Mutating a nanobody against a Calycomorphotria hydatis plasmid stabilization system protein

The starting design is a nanobody that meets its target, a plasmid stabilization system protein from Calycomorphotria hydatis, with all three CDR loops and part of its framework.

Target sequence: MSMYRIRVMPKARRQIEQITQWYHEQASSDVAETWYSGLVDSLDALTERPDRFDLAREDDAVPFELRAMLYGSGKKRNYRVLYTIQDTEVVVLAVRHVARRDLTIDDLQDA

Starting nanobody: QVQLQESGGGLVQAGGSLRLSCAASGNISEFFLMGWYRQAPGKEREFVAAITTGGRAGYADSVKGRFTISRDNAKNTVYLQMNSLKPEDTAVYYCASLNYGYWGQGTQVTVSS

Predicted starting complex, target first:
Amino acid sequence: MSMYRIRVMPKARRQIEQITQWYHEQASSDVAETWYSGLVDSLDALTERPDRFDLAREDDAVPFELRAMLYGSGKKRNYRVLYTIQDTEVVVLAVRHVARRDLTIDDLQDA
Amino acid sequence: QVQLQESGGGLVQAGGSLRLSCAASGNISEFFLMGWYRQAPGKEREFVAAITTGGRAGYADSVKGRFTISRDNAKNTVYLQMNSLKPEDTAVYYCASLNYGYWGQGTQVTVSS
């Protein structure tokens, strides 16, 4: 059984914080906490068999295998968790709403 | 906390070659994606090349086949070999840690015809 560490890159961390804050402001603290907690649980699930999700449609835009996991705290899976597998780590690069345009290599830049 | 220092820029005639180096300071295990950008006067900064810790590389279309990015993980150093240089390659070249937003100060490359 392969066990992977989860590494959330700074830009992905900020995207998670921004979405969580958006739910806090637009709905409630309870909705924000449910969304955040569910995301953490979904990320923890990637510690096992992280290759079970398909390559992202943007895979050709980066020099590594880019995978997407769909996530949502309600009935719809309305977020994409974009990540790559490097050695024994799952590197989470972005968390974006499914309606956003395709990710480019420039979108990985934290500044 | 990472500092990036570029070197190897200069003046070269069209068709010539230069090799840029980027030394990273600090002990950062997160050199996952390193790369080069360039900016010509009056233009937006543009992507040139990137390389993963494992050595897989990606290039802008304008430099494919002419430029090669490489990396020496033991020395925390990234290289850009630039061959068949053209005047339109004239720019300040920046080393960057793409996923952390660290940037070097840049090194000037000037290609004369």
């Amino acid at each position: 059984m392969s066990m992977y560490r989860i590494r959330v890159m700074p830009k992905a961390r900020r995207q998670i914080e921004q979405i969580t804050q958006w739910y806090h402001e637009q709905a409630s603290s309870d909705v924000a906490e449910t969304w955040y907690s569910g995301l953490v649980d979904s990320l923890d699930a990637l510690t096992e068999r992280p290759d079970r999700f398909d390559l992202a449609r943007e895979d050709d835009a980066v020099p590594f295998e880019l995978r997407a996991m769909l996530y949502g705290s309600g009935k719809k899976r309305n977020y994409r968790v974009l990540y790559t597998i490097q050695d024994t780590e799952v590197v989470v690069l972005a968390v974006r709403h499914v309606a956003r345009r395709d990710l480019t290599i420039d979108d990985l830049q934290d500044a | 906390q990472v500092q990036l220092q570029e070197s190897g820029g200069g003046l070269v005639q069209a068709g010539g070659s230069l090799r840029l180096s980027c030394a990273a300071s600090g002990n950062i295990s997160e050199f996952f994606l390193m790369g080069w950008y360039r900016q010509a006067p009056g233009k937006e900064r543009e992507f040139v090349a990137a390389i993963t810790t494992g050595g897989r590389a990606g290039y802008a279309d304008s430099v494919k086949g002419r430029f090669t990015i490489s990396r020496d993980n033991a020395k925390n150093t990234v290289y850009l070999q630039m061959n068949s240089l053209k005047p339109e390659d004239t720019a300040v070249y920046y080393c960057a840690s793409l996923n952390y937003g660290y940037w070097g100060q840049g090194t000037q490359v000037t290609v004369s015809s």

Numbering is sequential along each chain, not an antibody scheme. In CDR1, Phe32 and Leu33 lie against target Phe64, while CDR2's Thr52 covers target Pro63 and Phe64. Framework Phe47 and CDR3's Leu98 meet target Ile105, framework Tyr37 hydrogen-bonds to target Asp106, and CDR3's Tyr100 rests on target Met9 and Pro10.

Every structure and outcome here is a computed prediction, with no laboratory measurement behind it. Each design is compared with the template, meaning the best design so far.

The first design makes Tyr100→Lys in CDR3, replacing the ring that lies on target Met9 and Pro10. It is less likely to bind, by the model, and the template stands. The complex can no longer be placed with confidence. Lysine probably covers this nonpolar patch poorly, and it brings a positive charge near target Arg7.

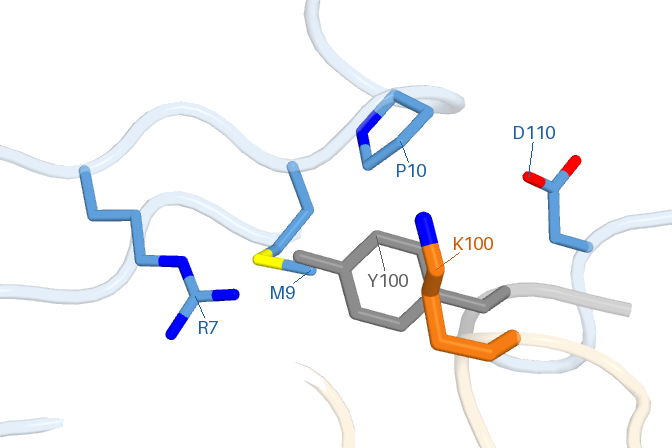
Tyr100→Lys near target Arg7, Met9 and Pro10, with the old side chain gray, the new one orange and target residues blue. Here and below, any dashes link polar atoms that lie close in one sampled model; only those that persist from model to model count as bonds in the text.

Glu30→Gln changes a CDR1 residue that only grazes target Arg7. Predicted affinity is about the same, so Glu30 stays. The glutamine's backbone hydrogen-bonds to Arg7, and binder Phe32 reaches target Leu93. A backbone bond needs no particular side chain, which may be why the charge matters little here.

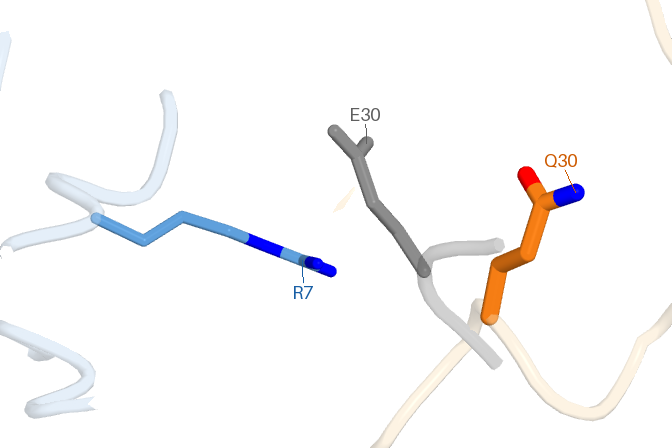
Glu30→Gln beside target Arg7.

In CDR2, Gly58→Leu adds a side chain where the glycine just brushes target Pro63. The mutation is expected to enhance affinity, and it enters the template. Leucine lies against target Pro63 and Ile105, and binder Arg56 also settles onto Pro63. The likely benefit is that a greasy side chain now fills the space between two nonpolar target residues.

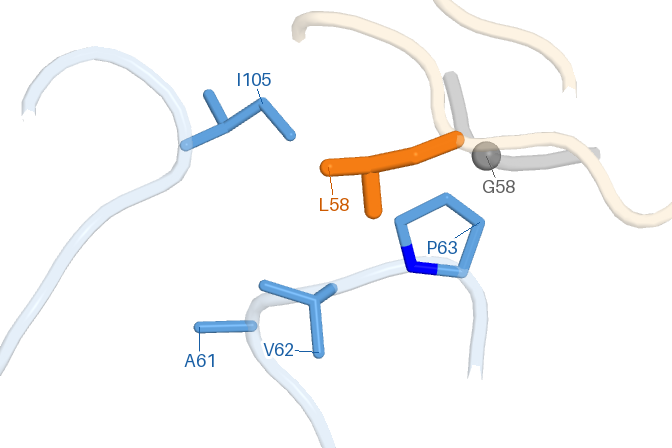
Gly58→Leu with target Ala61, Val62, Pro63 and Ile105.

Phe32→Tyr adds a hydroxyl to the CDR1 ring that sits among target Phe64, Thr84, Gln86 and Leu93. This design is a poorer predicted binder and is set aside. Tyrosine keeps much the same neighbors, trading Leu93 for Val91. Elsewhere, binder Leu58 reaches target Val62 and binder Tyr100 hydrogen-bonds to target Arg7. Those gains do not explain the decline, though the new hydroxyl may be giving up water without finding a partner.

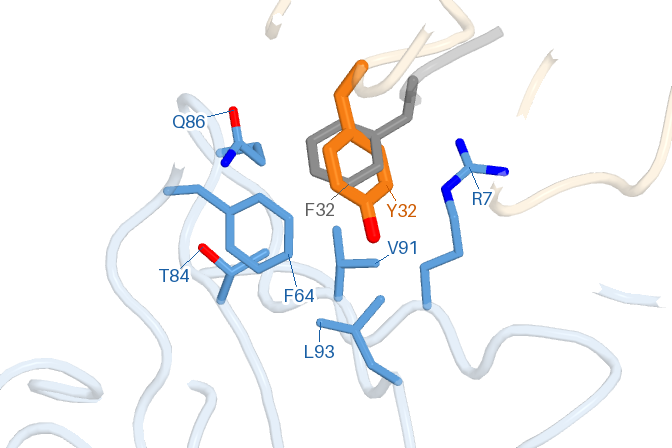
Phe32→Tyr among target Phe64, Thr84, Gln86, Val91 and Leu93.

Next comes Leu58→Gln, at the CDR2 residue spanning target Pro63 and Ile105. Affinity is expected to fall, so leucine remains. Glutamine still touches both residues, adds Val62, and hydrogen-bonds to the target backbone at Ala61 and Val62. Those bonds probably only replace ones made with water, while the amide suits the nonpolar surface less well than leucine does.

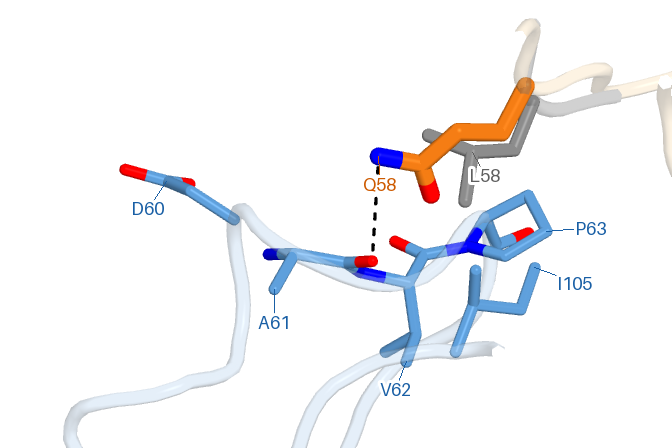
Leu58→Gln with target Ala61, Val62, Pro63 and Ile105.

Leu33→Phe enlarges a CDR1 side chain that rests against target Pro63 and Phe64. By the model, the design is far less likely to bind, and it is dropped. No reliable arrangement of the two proteins emerges. Both side chains are hydrophobic, so the trouble is probably shape, with too little room for a rigid ring.

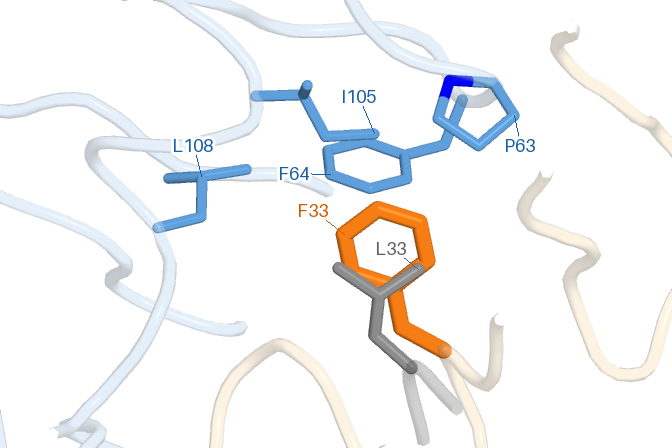
Leu33→Phe near target Pro63, Phe64, Ile105 and Leu108.

Gly101→Ser alters a CDR3 residue in faint contact with Asp110 and Ala111 at the target's C-terminus. The result is a better predicted binder, which becomes the template. Serine nestles against Asp110 and hydrogen-bonds to its backbone. Binder Tyr100 gains a hydrogen bond to target Arg7, while binder Leu98 loses its backbone bond to Asp110. The small polar residue seems to give the target's tail a better anchor.

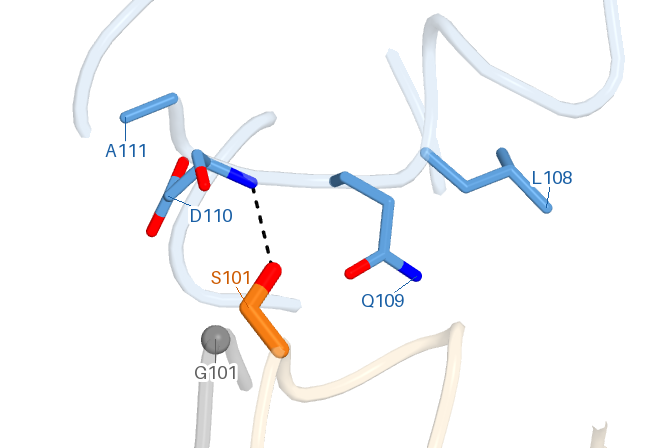
Gly101→Ser beside target Leu108, Gln109, Asp110 and Ala111.

Back in CDR2, Thr52→Tyr replaces the short side chain over target Pro63 and Phe64. A large loss of affinity is expected, and the template keeps threonine. The model finds no convincing way to dock this design. Position 52 presumably lies too close to the target loop to hold anything so bulky.

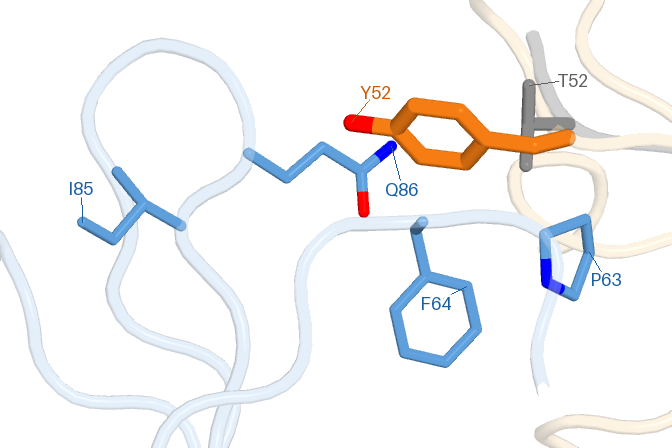
Thr52→Tyr near target Pro63, Phe64, Ile85 and Gln86.

Asn99→Ser shortens a CDR3 residue that leans on target Met9. This makes binding less likely in the model, so Asn99 stays. Serine makes only glancing contact with target Met9, Pro10 and Leu108, suggesting that asparagine's extra reach is useful.

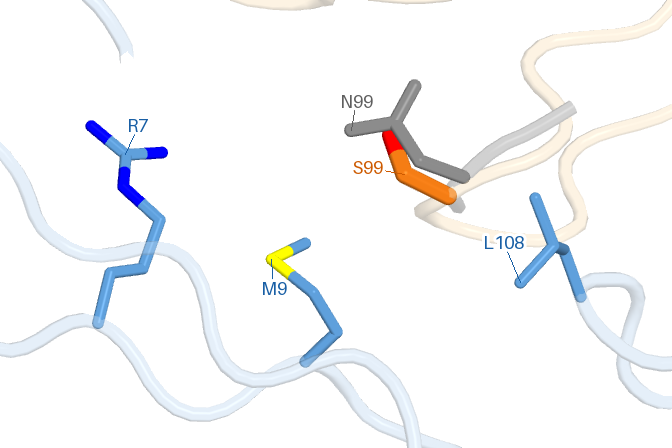
Asn99→Ser with target Arg7, Met9 and Leu108.

Phe32→Asn swaps the CDR1 ring, now touching target Phe64, Thr84, Gln86 and Val91, for a small amide. It is expected to reduce affinity and is not kept. Asparagine has no lasting hold on the target. Binder Phe31 moves onto target Phe64 and Gln86, while binder Leu33 loses Phe64. The neighboring ring appears to fill the vacancy without fully making up for it.

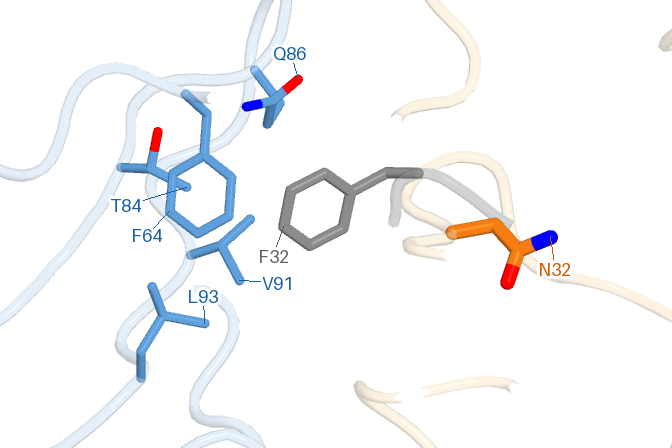
Phe32→Asn among target Phe64, Thr84, Gln86, Val91 and Leu93.

With Tyr100→Val, CDR3 gives up a ring that covers target Arg7, Met9 and Pro10 and hydrogen-bonds to the arginine. The valine design is a poorer predicted binder, leaving the template unchanged. Valine does not consistently touch the target. Being nonpolar is apparently not enough when the side chain is too short to reach.

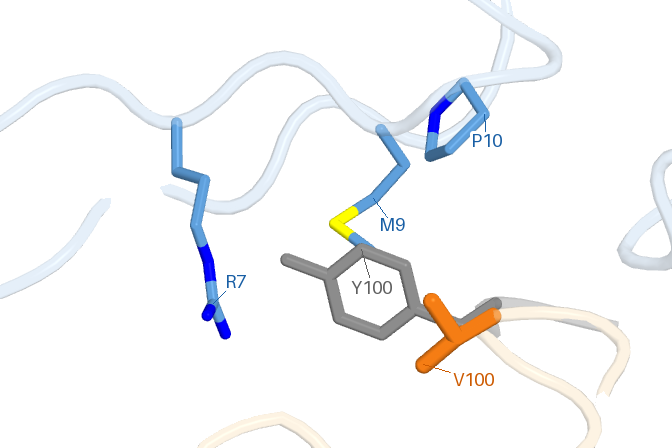
Tyr100→Val opposite target Arg7, Met9 and Pro10.

Phe32→Arg puts a charge in place of the CDR1 ring that meets target Phe64, Thr84, Gln86 and Val91. Predicted affinity drops sharply, and Phe32 is retained. The model cannot settle on a complex. Target Asp87 and Glu89 are nearby, but any attraction to them probably cannot offset placing a charge against a largely nonpolar patch.

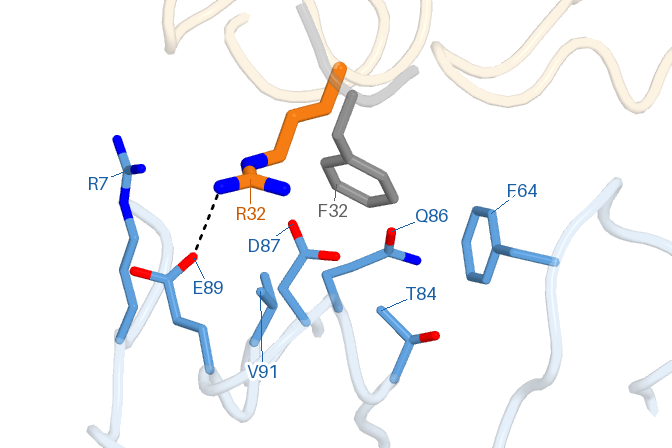
Phe32→Arg near target Arg7, Phe64, Thr84, Gln86, Asp87, Glu89 and Val91.

Leu98→Ile changes the branching of a CDR3 residue that touches target Ile105 and hydrogen-bonds through its backbone to target Gln109. This design is more likely to bind, by the model, and takes over as the template. Isoleucine only skims target Ile105, Leu108, Gln109 and Asp110. Binder Leu58 gains target Ala61, and binder Phe32 loses target Thr84. These contacts do not account for the gain. One possibility is that the beta-branched residue steadies CDR3.

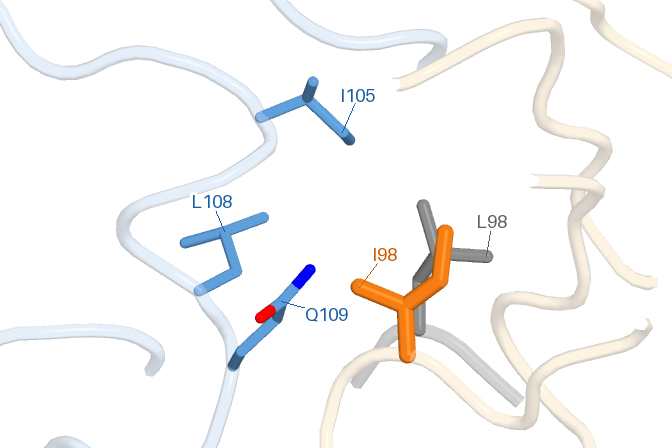
Leu98→Ile with target Ile105, Leu108 and Gln109.

Tyr100→Glu puts an acid where the CDR3 tyrosine hydrogen-bonds to target Arg7 and lies on Met9 and Pro10. It is a much poorer predicted binder and is discarded. Glutamate merely grazes Arg7 and Met9, forming no salt bridge. Binder Ser29 and Tyr37 lose their hydrogen bonds to target Arg7 and Asp106, respectively, and smaller contacts shift in both directions. Since lysine and valine also fare worse, the ring's broad surface seems to matter more than charge.

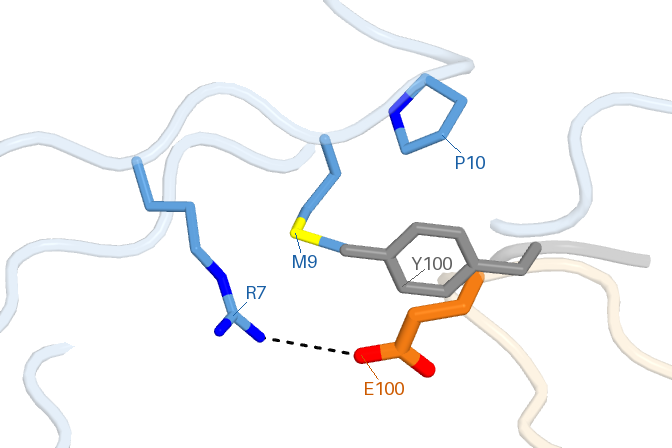
Tyr100→Glu opposite target Arg7, Met9 and Pro10.

Ser101→Gly restores the original CDR3 residue, removing the serine that hydrogen-bonds to the backbone of target Asp110. The reversal is expected to reduce affinity greatly, so serine stays. Glycine hardly meets Asp110. Binder Ile98 gains contact with target Leu108 and Gln109, but binder Ser29 loses its bond to target Arg7. Serine's hydrogen bond, and perhaps its lower flexibility, appear valuable alongside Ile98 too.

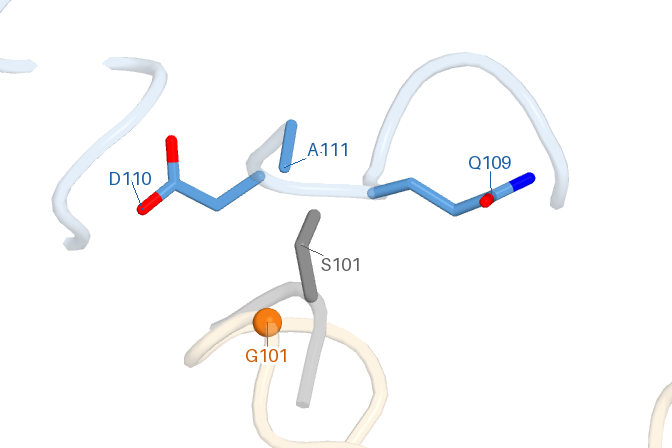
Ser101→Gly beside target Gln109, Asp110 and Ala111.

Ser101→Thr adds a methyl group to the same serine, the partner of target Asp110's backbone. The model rates this design far less likely to bind, and it is not adopted. Threonine touches Asp110 without making the hydrogen bond. Binder Asn99 loses target Met9, although binder Phe32 and Tyr37 pick up target Thr84 and Gln109, respectively. The methyl may force the hydroxyl out of alignment.

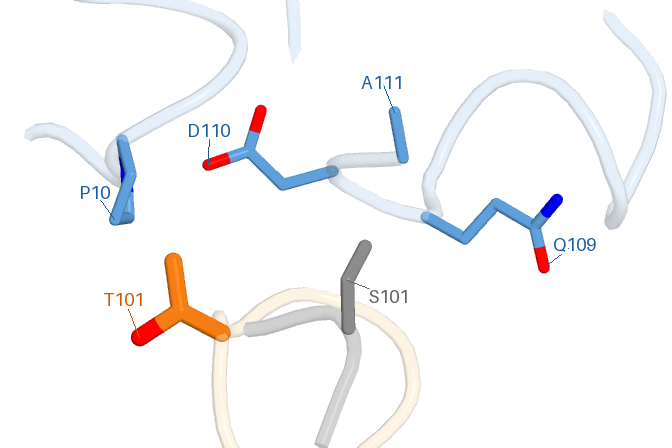
Ser101→Thr with target Pro10, Gln109, Asp110 and Ala111.

Thr52→Ser removes a methyl group from the CDR2 residue lying on target Pro63 and Phe64. Affinity is expected to improve, and serine joins the template. It hydrogen-bonds to the backbone of Pro63 while still touching Phe64. Binder Phe32 gains target Met9 and Thr84, and binder Leu33 gains target Ile105. The smaller residue may let the surfaces sit closer, which fits the result with tyrosine here.

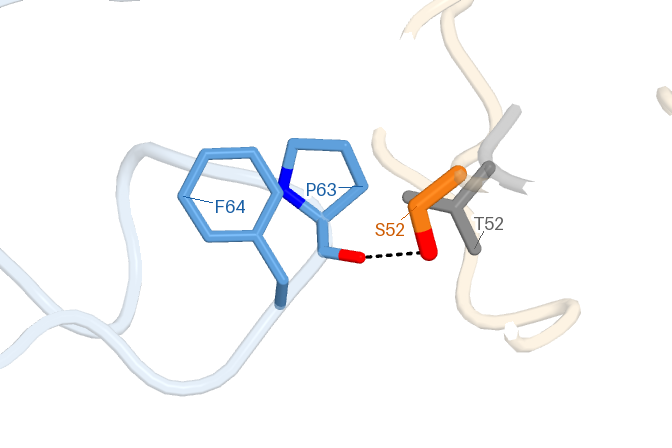
Thr52→Ser against target Pro63 and Phe64.

Ala50→Gly trims a CDR2 side chain that touches target Ile105. The design is about as likely to bind, by the model, so alanine remains. Glycine just brushes target Pro63, and binder Thr53 gains a hydrogen bond to target Gln86. Either the methyl contributes little or the new bond offsets its loss.

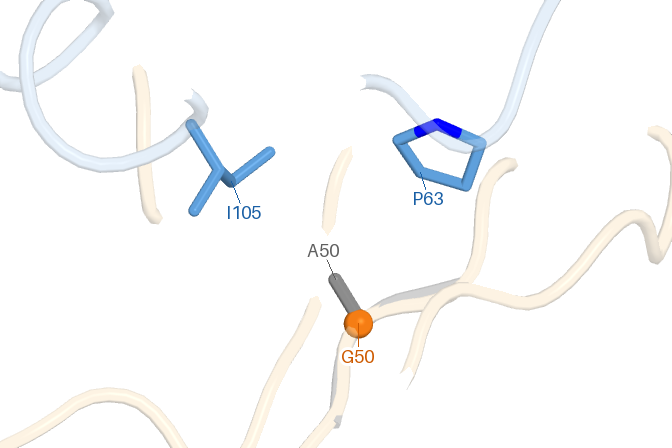
Ala50→Gly near target Pro63 and Ile105.

The best design overall carries Thr52→Ser, Gly58→Leu, Leu98→Ile and Gly101→Ser. It is a far better predicted binder than the start, and its interface is modelled with confidence.

Final nanobody: QVQLQESGGGLVQAGGSLRLSCAASGNISEFFLMGWYRQAPGKEREFVAAISTGGRALYADSVKGRFTISRDNAKNTVYLQMNSLKPEDTAVYYCASINYSYWGQGTQVTVSS

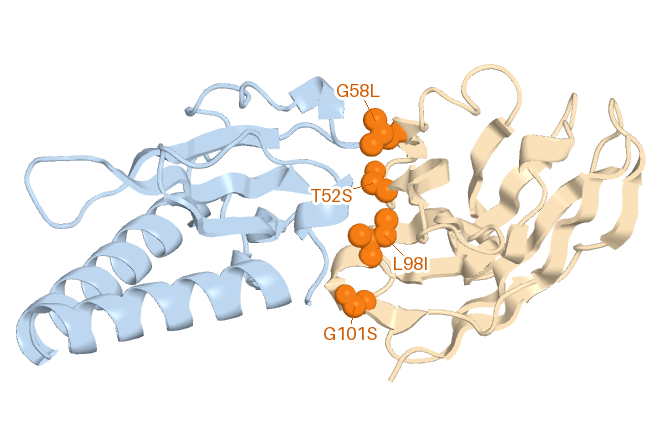
The whole final complex, with the target pale blue, the binder pale orange and the side chains that differ from the start as orange spheres.

For this target, the predictions favor well-fitted nonpolar side chains around its Pro63, Phe64 and Ile105. That means phenylalanine at binder position 32 and leucine at 33 and 58. Target Met9 and Pro10 are best served by tyrosine at binder position 100, with Asn99 beside it. Isoleucine is preferred at 98, for reasons that remain unclear.

Where the binder approaches the target backbone, the predictions favor serine, at 52 for target Pro63 and at 101 for target Asp110. Binder Tyr37, Phe47 and Arg56 also contribute contacts, the last through a salt bridge to target Asp59, but they were never varied. Positions 30 and 50 tolerate the modest changes tried.

The changes to avoid, by the model, are large rings at binder positions 33 and 52, more polar side chains at 32 and 58, and charges at 32 and 100. Shortening 99 or 100 is also disfavored, as is either glycine or threonine at 101.